Editing a minibinder against RNA 2',3'-cyclic phosphodiesterase

Target, RNA 2',3'-cyclic phosphodiesterase: MKKRVFISLDLPLEIQRKIKIVQDKLPDFLGKKIEPWNLHLTLKFIGEIEEKQVEEITKKLKEVNIKPFEIEIEKVGVFSENFIRIIWLSVKNCEQIQAEIDQRLSSFYPIEKRFMGHLTIARVKTIKDKASFLENLNRIKIPKIIFPVTNFRLKESIMQEEGPVYKTLEEYNLN

Starting binder: DEELDDEEEHLYYLVFRFLEKYGKKEKKEPDEIFKELFGIRNTKEIIEFLKALSNQVPNINDFSLEDLESVMKKLGIKKSQ

Predicted structure:
Amino acid sequence: MKKRVFISLDLPLEIQRKIKIVQDKLPDFLGKKIEPWNLHLTLKFIGEIEEKQVEEITKKLKEVNIKPFEIEIEKVGVFSENFIRIIWLSVKNCEQIQAEIDQRLSSFYPIEKRFMGHLTIARVKTIKDKASFLENLNRIKIPKIIFPVTNFRLKESIMQEEGPVYKTLEEYNLN
Amino acid sequence: DEELDDEEEHLYYLVFRFLEKYGKKEKKEPDEIFKELFGIRNTKEIIEFLKALSNQVPNINDFSLEDLESVMKKLGIKKSQ
């Protein structure tokens, strides 16, 4: 049976609470604000793979050798103003760990050429007044949020009736 | 309308990153190019495009404008009216 897997940075509870405050400032939209416990930064999305492939990835990820570092959450945004479906926070200082993970897995999966660190905070179904939404979104100022990264995780995405559940398959401590 | 799941979100992100880099090279904003290729379409149509792109390309983390145009043609997708 295949598992949908990705590699991510998860957030400390303190940071989840700070992001909830930002989520509360979002202009009105129809959709879903990401639950605090589901907030994460995807470093590499792998997709549907077999258990044997999960085992291979798990071994390769143990070879990642990077010291703990700090990441910074900067601003709120959307990808496309013409098709608004994802509201995110931009993230600095995650490029090195993303590149290291990409390199370790490059014999199995292609590297990502255009990586942008982002943390999804809401998924949008529809917006009644797009111009007003974008104007209000662009006015949001978020405090400087900086926190240490001491591990990364191999995750499984499991779709359930109430939405996705993310299960940690393996955790890797940075040294 | 529907919200994207995590795989669809990732594909959407990849397409946006491509269009941003392509638009910079061609001196067009990503939203302008996105509008030219897809128009103002519902979520279902965009999801169908993203899934077809994922199935057609050998590398979901790297594709070309030709890949995008090929998928549009295969699906009968026309610019917005």
């Amino acid at each position: 049976m295949k598992k949908r897997v990705f590699i991510s940075l998860d957030l400390p509870l303190e940071i989840q609470r700070k992001i909830k405050i930002v989520q509360d400032k979002l202009p009105d939209f129809l959709g879903k604000k990401i639950e605090p416990w589901n907030l994460h930064l995807t470093l590499k999305f792998i997709g549907e793979i077999e258990e044997k492939q999960v085992e291979e990835i798990t071994k390769k990820l143990k070879e990642v050798n990077i010291k703990p570092f700090e990441i910074e959450i900067e601003k709120v945004g959307v990808f496309s103003e013409n098709f608004i479906r994802i509201i995110w926070l931009s993230v600095k200082n995650c490029e090195q760990i993303q590149a290291e993970i990409d390199q370790r897995l490059s014999s199995f999966y292609p590297i990502e050429k255009r990586f942008m660190g982002h943390l999804t905070i809401a998924r949008v179904k529809t917006i009644k007044d797009k111009a007003s939404f974008l104007e209000n979104l662009n006015r949001i100022k978020i405090p400087k949020i900086i926190f240490p990264v001491t591990n990364f995780r191999l995750k499984e995405s499991i779709m359930q009736e109430e939405g996705p559940v993310y299960k940690t398959l393996e955790e890797y401590n940075l040294n | 309308d529907e919200e994207l799941d995590d795989e669809e979100e990732h594909l959407y992100y990849l397409v946006f990153r491509f269009l941003e880099k392509y638009g910079k090279k061609e001196k067009k904003e990503p939203d302008e190019i996105f509008k030219e290729l897809f128009g103002i379409r519902n979520t279902k149509e965009i999801i169908e495009f993203l899934k077809a792109l994922s199935n057609q390309v050998p590398n979901i983390n790297d594709f070309s404008l030709e890949d995008l145009e090929s998928v549009m043609k295969k699906l009968g997708i026309k610019k917005s009216q």

All structures and binding effects described here are inferred by computation, not observed in experiments.

1. The first mutant puts phenylalanine in place of the binder's Tyr13 and leucine in place of its Phe34, and the calculation disfavors it against the incumbent, the best design so far. Phe13 still rests on target Phe79 and His118 but lacks the hydroxyl, and the hydrogen bonds to target Glu112 and the Met116 backbone disappear. Leu34 keeps its contact with target Phe83, so the lost bonds are the likelier cost.

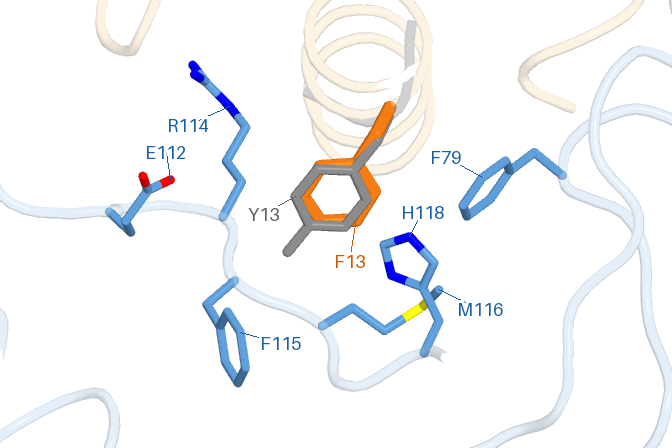
Phenylalanine in place of binder Tyr13 near target Phe79, Glu112, Met116 and His118, with the old side chain gray, the new one orange and target residues blue. Throughout, dashed lines are the polar contacts of just the one model drawn; the text counts only contacts that most of the models share.

2. Histidine in place of Glu3, with valine in place of Asp62, is disfavored. His3 stays against target Lys125 and adds Arg123. Val62 touches target Pro110 but cannot make the aspartate's salt bridges to Lys113 and Arg114, probably a poor trade beside such a basic loop.

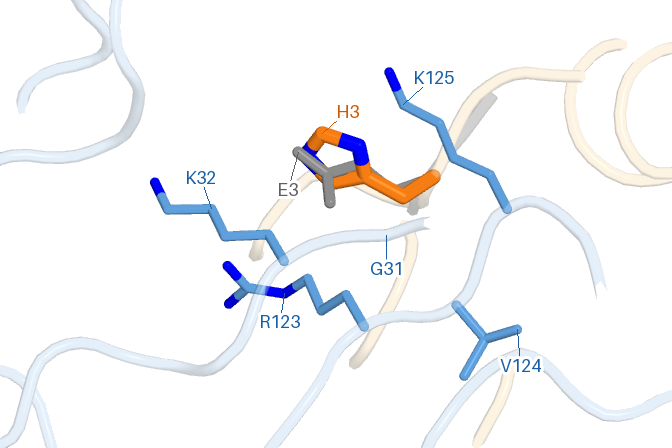
Histidine in place of binder Glu3, with target Arg123 and Lys125.

3. With alanine in place of Leu4 and arginine in place of Glu9, the mutant is strongly disfavored. No reliable binding arrangement emerges. In the incumbent, Leu4 leans on target Arg85, while Glu9 bonds to target Thr120 and pairs with Arg123. A positive charge facing Arg123 could be repelled, although the shortened residue 4 may also contribute.

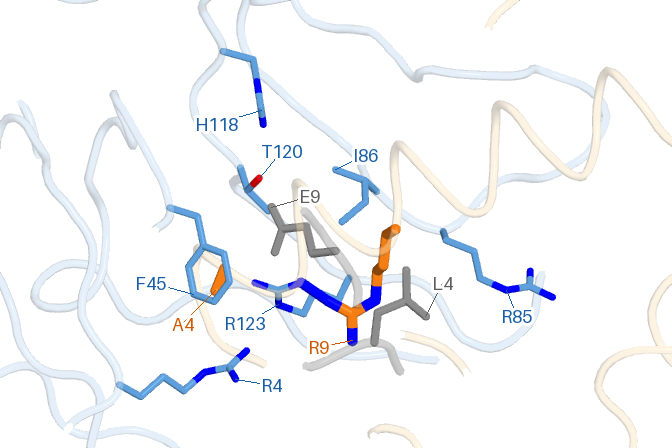
Arginine in place of binder Glu9 and alanine in place of Leu4, with target Arg85, Thr120 and Arg123.

4. The calculation strongly disfavors tryptophan in place of Tyr13 combined with leucine in place of Phe18. The binder's placement is too uncertain for new contacts to be read. Phe18 lies against target Arg114, whereas Tyr13 fits among target Phe79, Glu112 and His118, where a larger ring without the hydroxyl may be hard to accommodate.

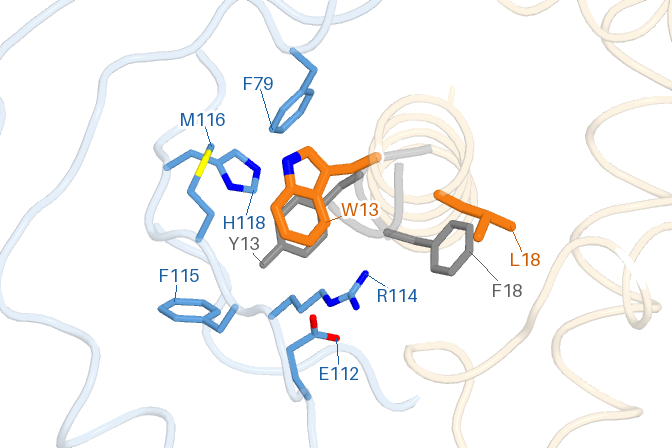
Tryptophan in place of binder Tyr13 and leucine in place of Phe18, with target Phe79, Glu112, Arg114 and His118.

5. Aspartate in place of Leu4 and threonine in place of Asp31 give a disfavored mutant. Residue 4 leaves target Arg85 and only grazes Met159. In the second helix, Thr31 bonds to target Asn82 but gives up the hydrogen bonds to Ser80 and the Glu81 backbone. Either loss could account for the result.

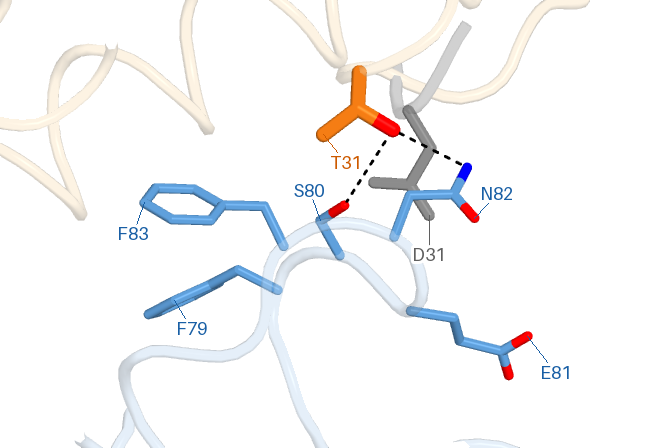
Threonine in place of binder Asp31, with target Ser80, Glu81 and Asn82.

6. Glutamate in place of Phe18, with glutamine in place of Lys35, is neither favored nor disfavored, so the incumbent stays. Residue 18 exchanges ring packing on target Arg114 for a salt bridge to it, apparently an even trade. Gln35 just brushes target Asn82, where the lysine had no steady partner.

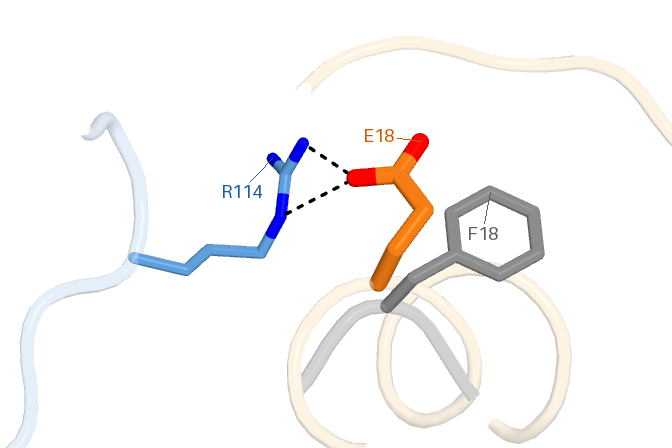
Glutamate in place of binder Phe18, with target Arg114.

7. A mutant with tyrosine in place of Arg17 and serine in place of Thr43 is strongly disfavored. Ser43 preserves the hydrogen bond to target Arg85. Tyr17 still lies along target Arg114 and Met116 but loses the bond to the Arg114 backbone, and binder Tyr13 and Leu14 part from target Glu112. The arginine may therefore help seat its neighbors on the first helix.

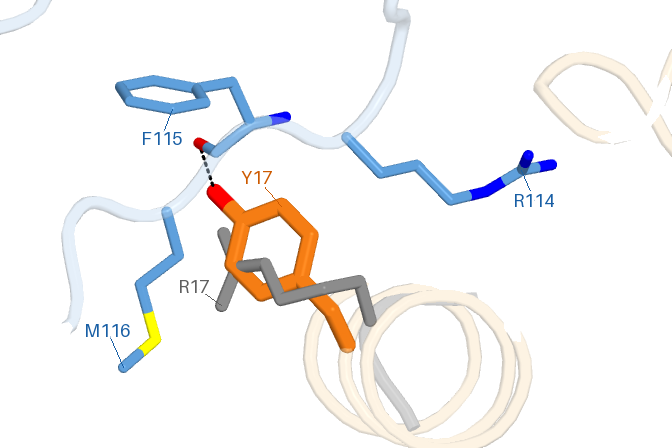
Tyrosine in place of binder Arg17, with target Arg114, Phe115 and Met116.

8. The calculation is indifferent to leucine in place of Glu7 with phenylalanine in place of Tyr12, and neither is kept. Leu7 loses a salt bridge to target Arg4 but packs against Arg4 and Phe45. Phe12 gives up hydrogen bonds to the target backbone at Ser80 and Phe83 while staying against Phe79 and Phe83. Here the ring seems to matter more than the hydroxyl.

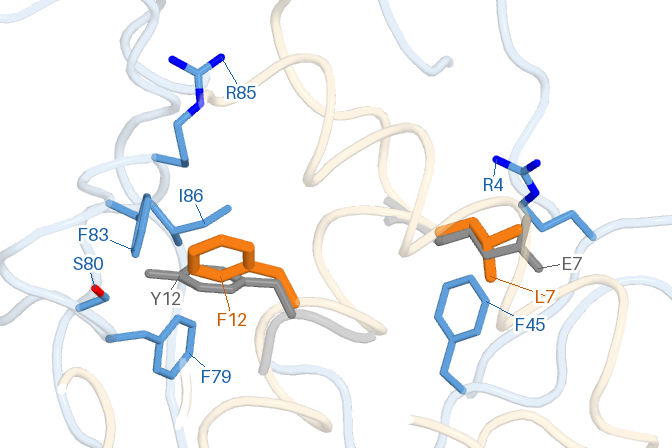
Phenylalanine in place of binder Tyr12 and leucine in place of Glu7, with target Arg4, Phe45, Phe79 and Phe83.

9. Alanine in place of Asp6, together with aspartate in place of Glu9, is disfavored. Ala6 exchanges polar links to target Arg4 and Ser157 for contacts with Phe6, Phe45 and Tyr166. The shorter Asp9 still pairs with target Arg123 but no longer reaches Thr120. The binder's N-terminal loop also rearranges, so the cause is hard to assign.

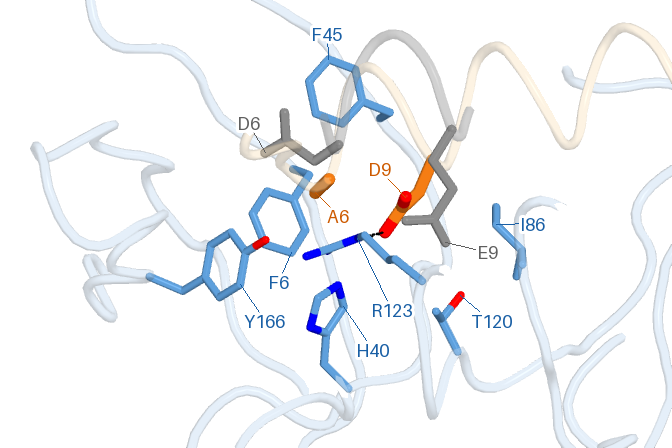
Alanine in place of binder Asp6 and aspartate in place of Glu9, with target Phe45, Thr120, Arg123 and Tyr166.

10. Threonine in place of Glu9 and phenylalanine in place of Ile46 leave the calculation without a preference, and the incumbent stands. Phe46 covers target Phe83 as the isoleucine did. Thr9 keeps target Ile86 and hydrogen-bonds to Arg123, without touching Thr120. Neither the negative charge nor the Thr120 bond appears indispensable.

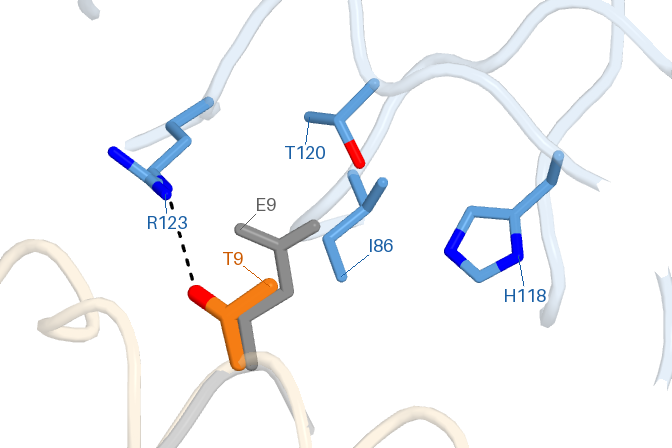
Threonine in place of binder Glu9, with target Ile86, Thr120 and Arg123.

11. With asparagine in place of Asp5 and glutamine in place of Glu7, the mutant comes out level and is not adopted. Both residues lose their salt bridges to target Arg4: Asn5 only skims it, while Gln7 hydrogen-bonds to it and stays on Phe45. Binder Asp6 remains, so the acids around Arg4 may be partly redundant.

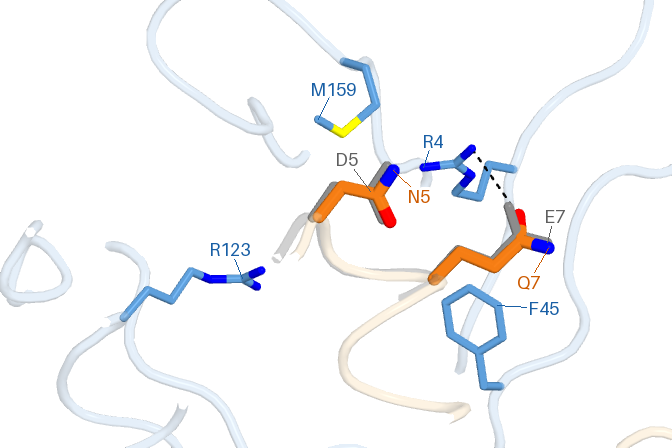
Glutamine in place of binder Glu7 and asparagine in place of Asp5, with target Arg4 and Phe45.

12. Tryptophan in place of Asp6, with glutamine in place of Phe18, also ties with the incumbent, which remains. Binder residues 5, 6 and 7 all lose their salt bridges to target Arg4, but the indole spreads over target Arg4, Val5, Phe6, Phe45 and Ser157. Broad packing may compensate in a way that alanine could not. Gln18 hydrogen-bonds to target Arg114, replacing the ring contact.

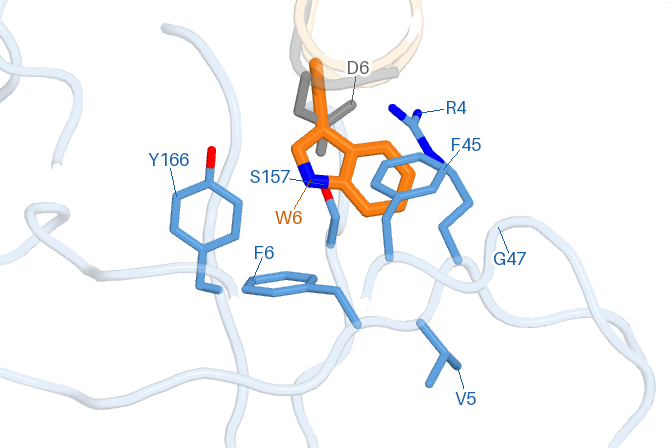
Tryptophan in place of binder Asp6, with target Arg4, Val5, Phe6, Phe45 and Ser157.

13. Isoleucine in place of Phe18 and glutamate in place of Lys21 are favored by the calculation, and this mutant becomes the incumbent. Both positions still lie against target Arg114, but residue 21 now offers a salt bridge instead of a like charge. Binder Asn61 also gains contacts with target Tyr109, Pro110 and the Ile46 backbone. The charge reversal is a plausible cause, though it is not tested alone.

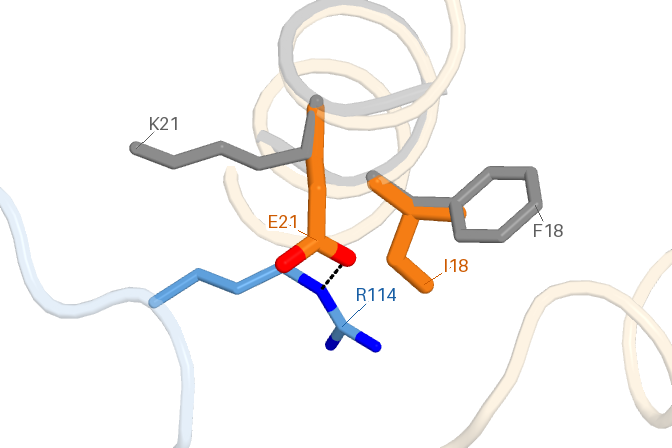
Glutamate in place of binder Lys21 and isoleucine in place of Phe18, with target Arg114.

14. Against this new incumbent, aspartate in place of Glu9 with methionine in place of Phe16 is disfavored. Met16 retains target Phe79 and Ser80. Asp9 again holds target Arg123 and misses Thr120, while binder Thr43 loses its bond to target Arg85 and binder Asn61 loses some of its new contacts. Since threonine was tolerated at position 9, the missing Thr120 bond is unlikely to be the whole explanation.

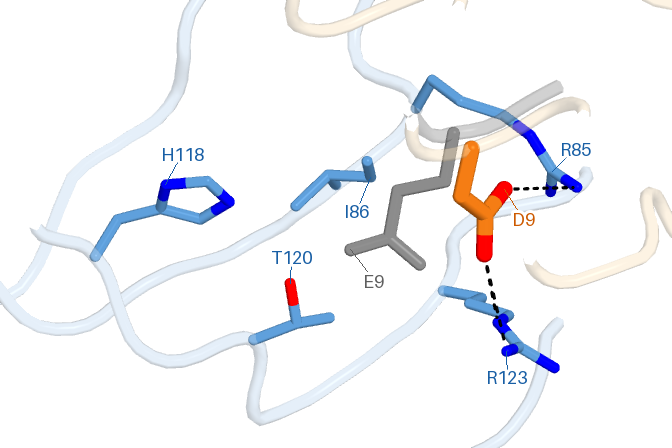
Aspartate in place of binder Glu9, with target Ile86, Thr120 and Arg123.

15. The calculation disfavors phenylalanine in place of Glu7 paired with lysine in place of Asn59. Phe7 packs against target Arg4 and Phe45 without a salt bridge, much as the tolerated leucine did, and Lys59 stays on target Pro110. These contacts explain little. Binder Asn61's withdrawal from target Ile46, Tyr109 and Pro110 may matter more.

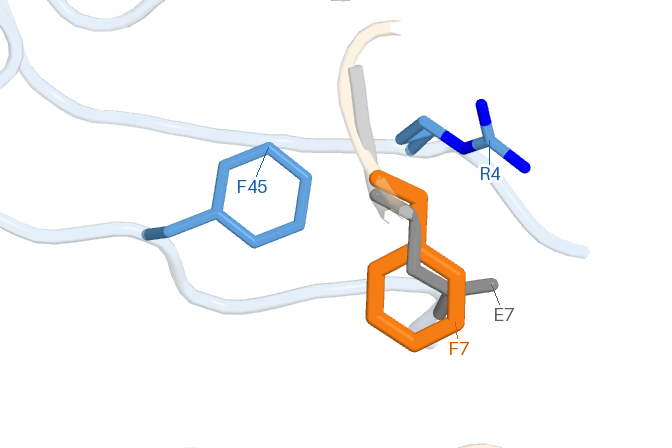
Phenylalanine in place of binder Glu7, with target Arg4 and Phe45.

16. The mutant with isoleucine in place of Glu3 and serine in place of Asn61 is favored and takes over as incumbent. Ile3 extends the contact with target Lys125 to Gly31 and Arg123, whose long side chain offers some nonpolar surface. Ser61 releases target Ile46 and Tyr109 but keeps Pro110 and a bond to the Phe45 backbone. Beside it, binder Ile60 settles onto target Ile46 and Gly47. Better packing at either site could explain the gain.

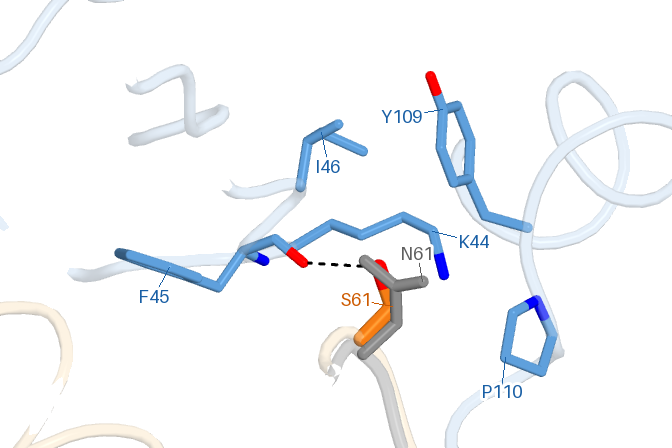
Serine in place of binder Asn61, with target Phe45, Ile46, Tyr109 and Pro110.

17. Methionine in place of Phe16, with glutamate in place of Arg17, is strongly disfavored. Met16 loses target Phe79. Glu17 touches target Arg114 but forms no salt bridge, and both the backbone hydrogen bond and the Met116 contact vanish. As in mutant 7, binder Tyr13 loses its bond to target Glu112. Arginine can donate hydrogen bonds to a backbone and glutamate cannot, which may outweigh charge complementarity here.

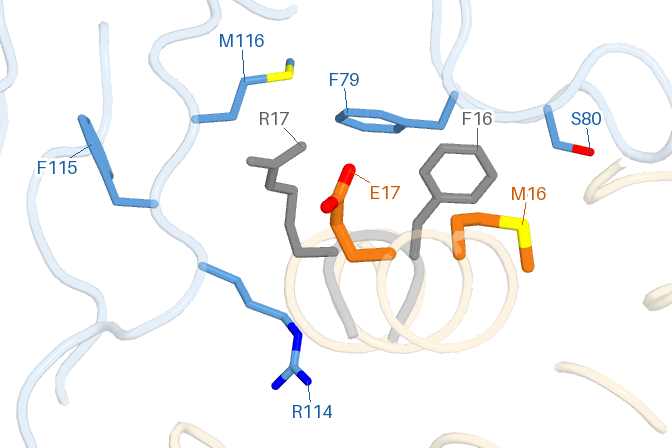
Glutamate in place of binder Arg17 and methionine in place of Phe16, with target Phe79, Arg114 and Met116.

The best design is mutant 16, which carries Ile3, Ile18, Glu21 and Ser61. The calculation strongly favors it over the starting binder and predicts its interface with confidence.

Final binder: DEILDDEEEHLYYLVFRILEEYGKKEKKEPDEIFKELFGIRNTKEIIEFLKALSNQVPNISDFSLEDLESVMKKLGIKKSQ

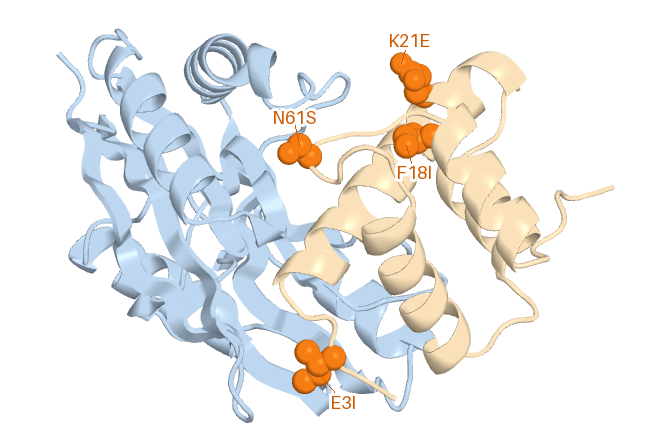
The whole final complex, with the target pale blue, the binder pale orange and side chains that differ from the start as orange spheres.

Because every mutant pairs edits, the preferences of single positions remain inferences. The predictions favor a first helix anchored by Tyr13, bonded to target Glu112, and by Arg17, bonded to the target Arg114 backbone. Every mutant replacing either is disfavored. They also favor keeping aromatic rings at binder positions 12 and 16 against target Phe79, with hydrophobic residues at 34 and 46 on target Phe83.

Around this core, the predictions favor acids at binder positions 21 and 62 facing target Arg114, and Asp31 bonded to target Ser80. In the loops they favor hydrophobic Ile3 and Leu4 against target Lys125 and Arg85, and a small polar Ser61 beside target Phe45. Binder position 9 accepts glutamate or threonine next to target Arg123, while position 18 and the acids around target Arg4 allow more variety. The changes to avoid, on these predictions, are arginine or aspartate at position 9, a shortened side chain at position 4, and anything that detaches Tyr13 from target Glu112.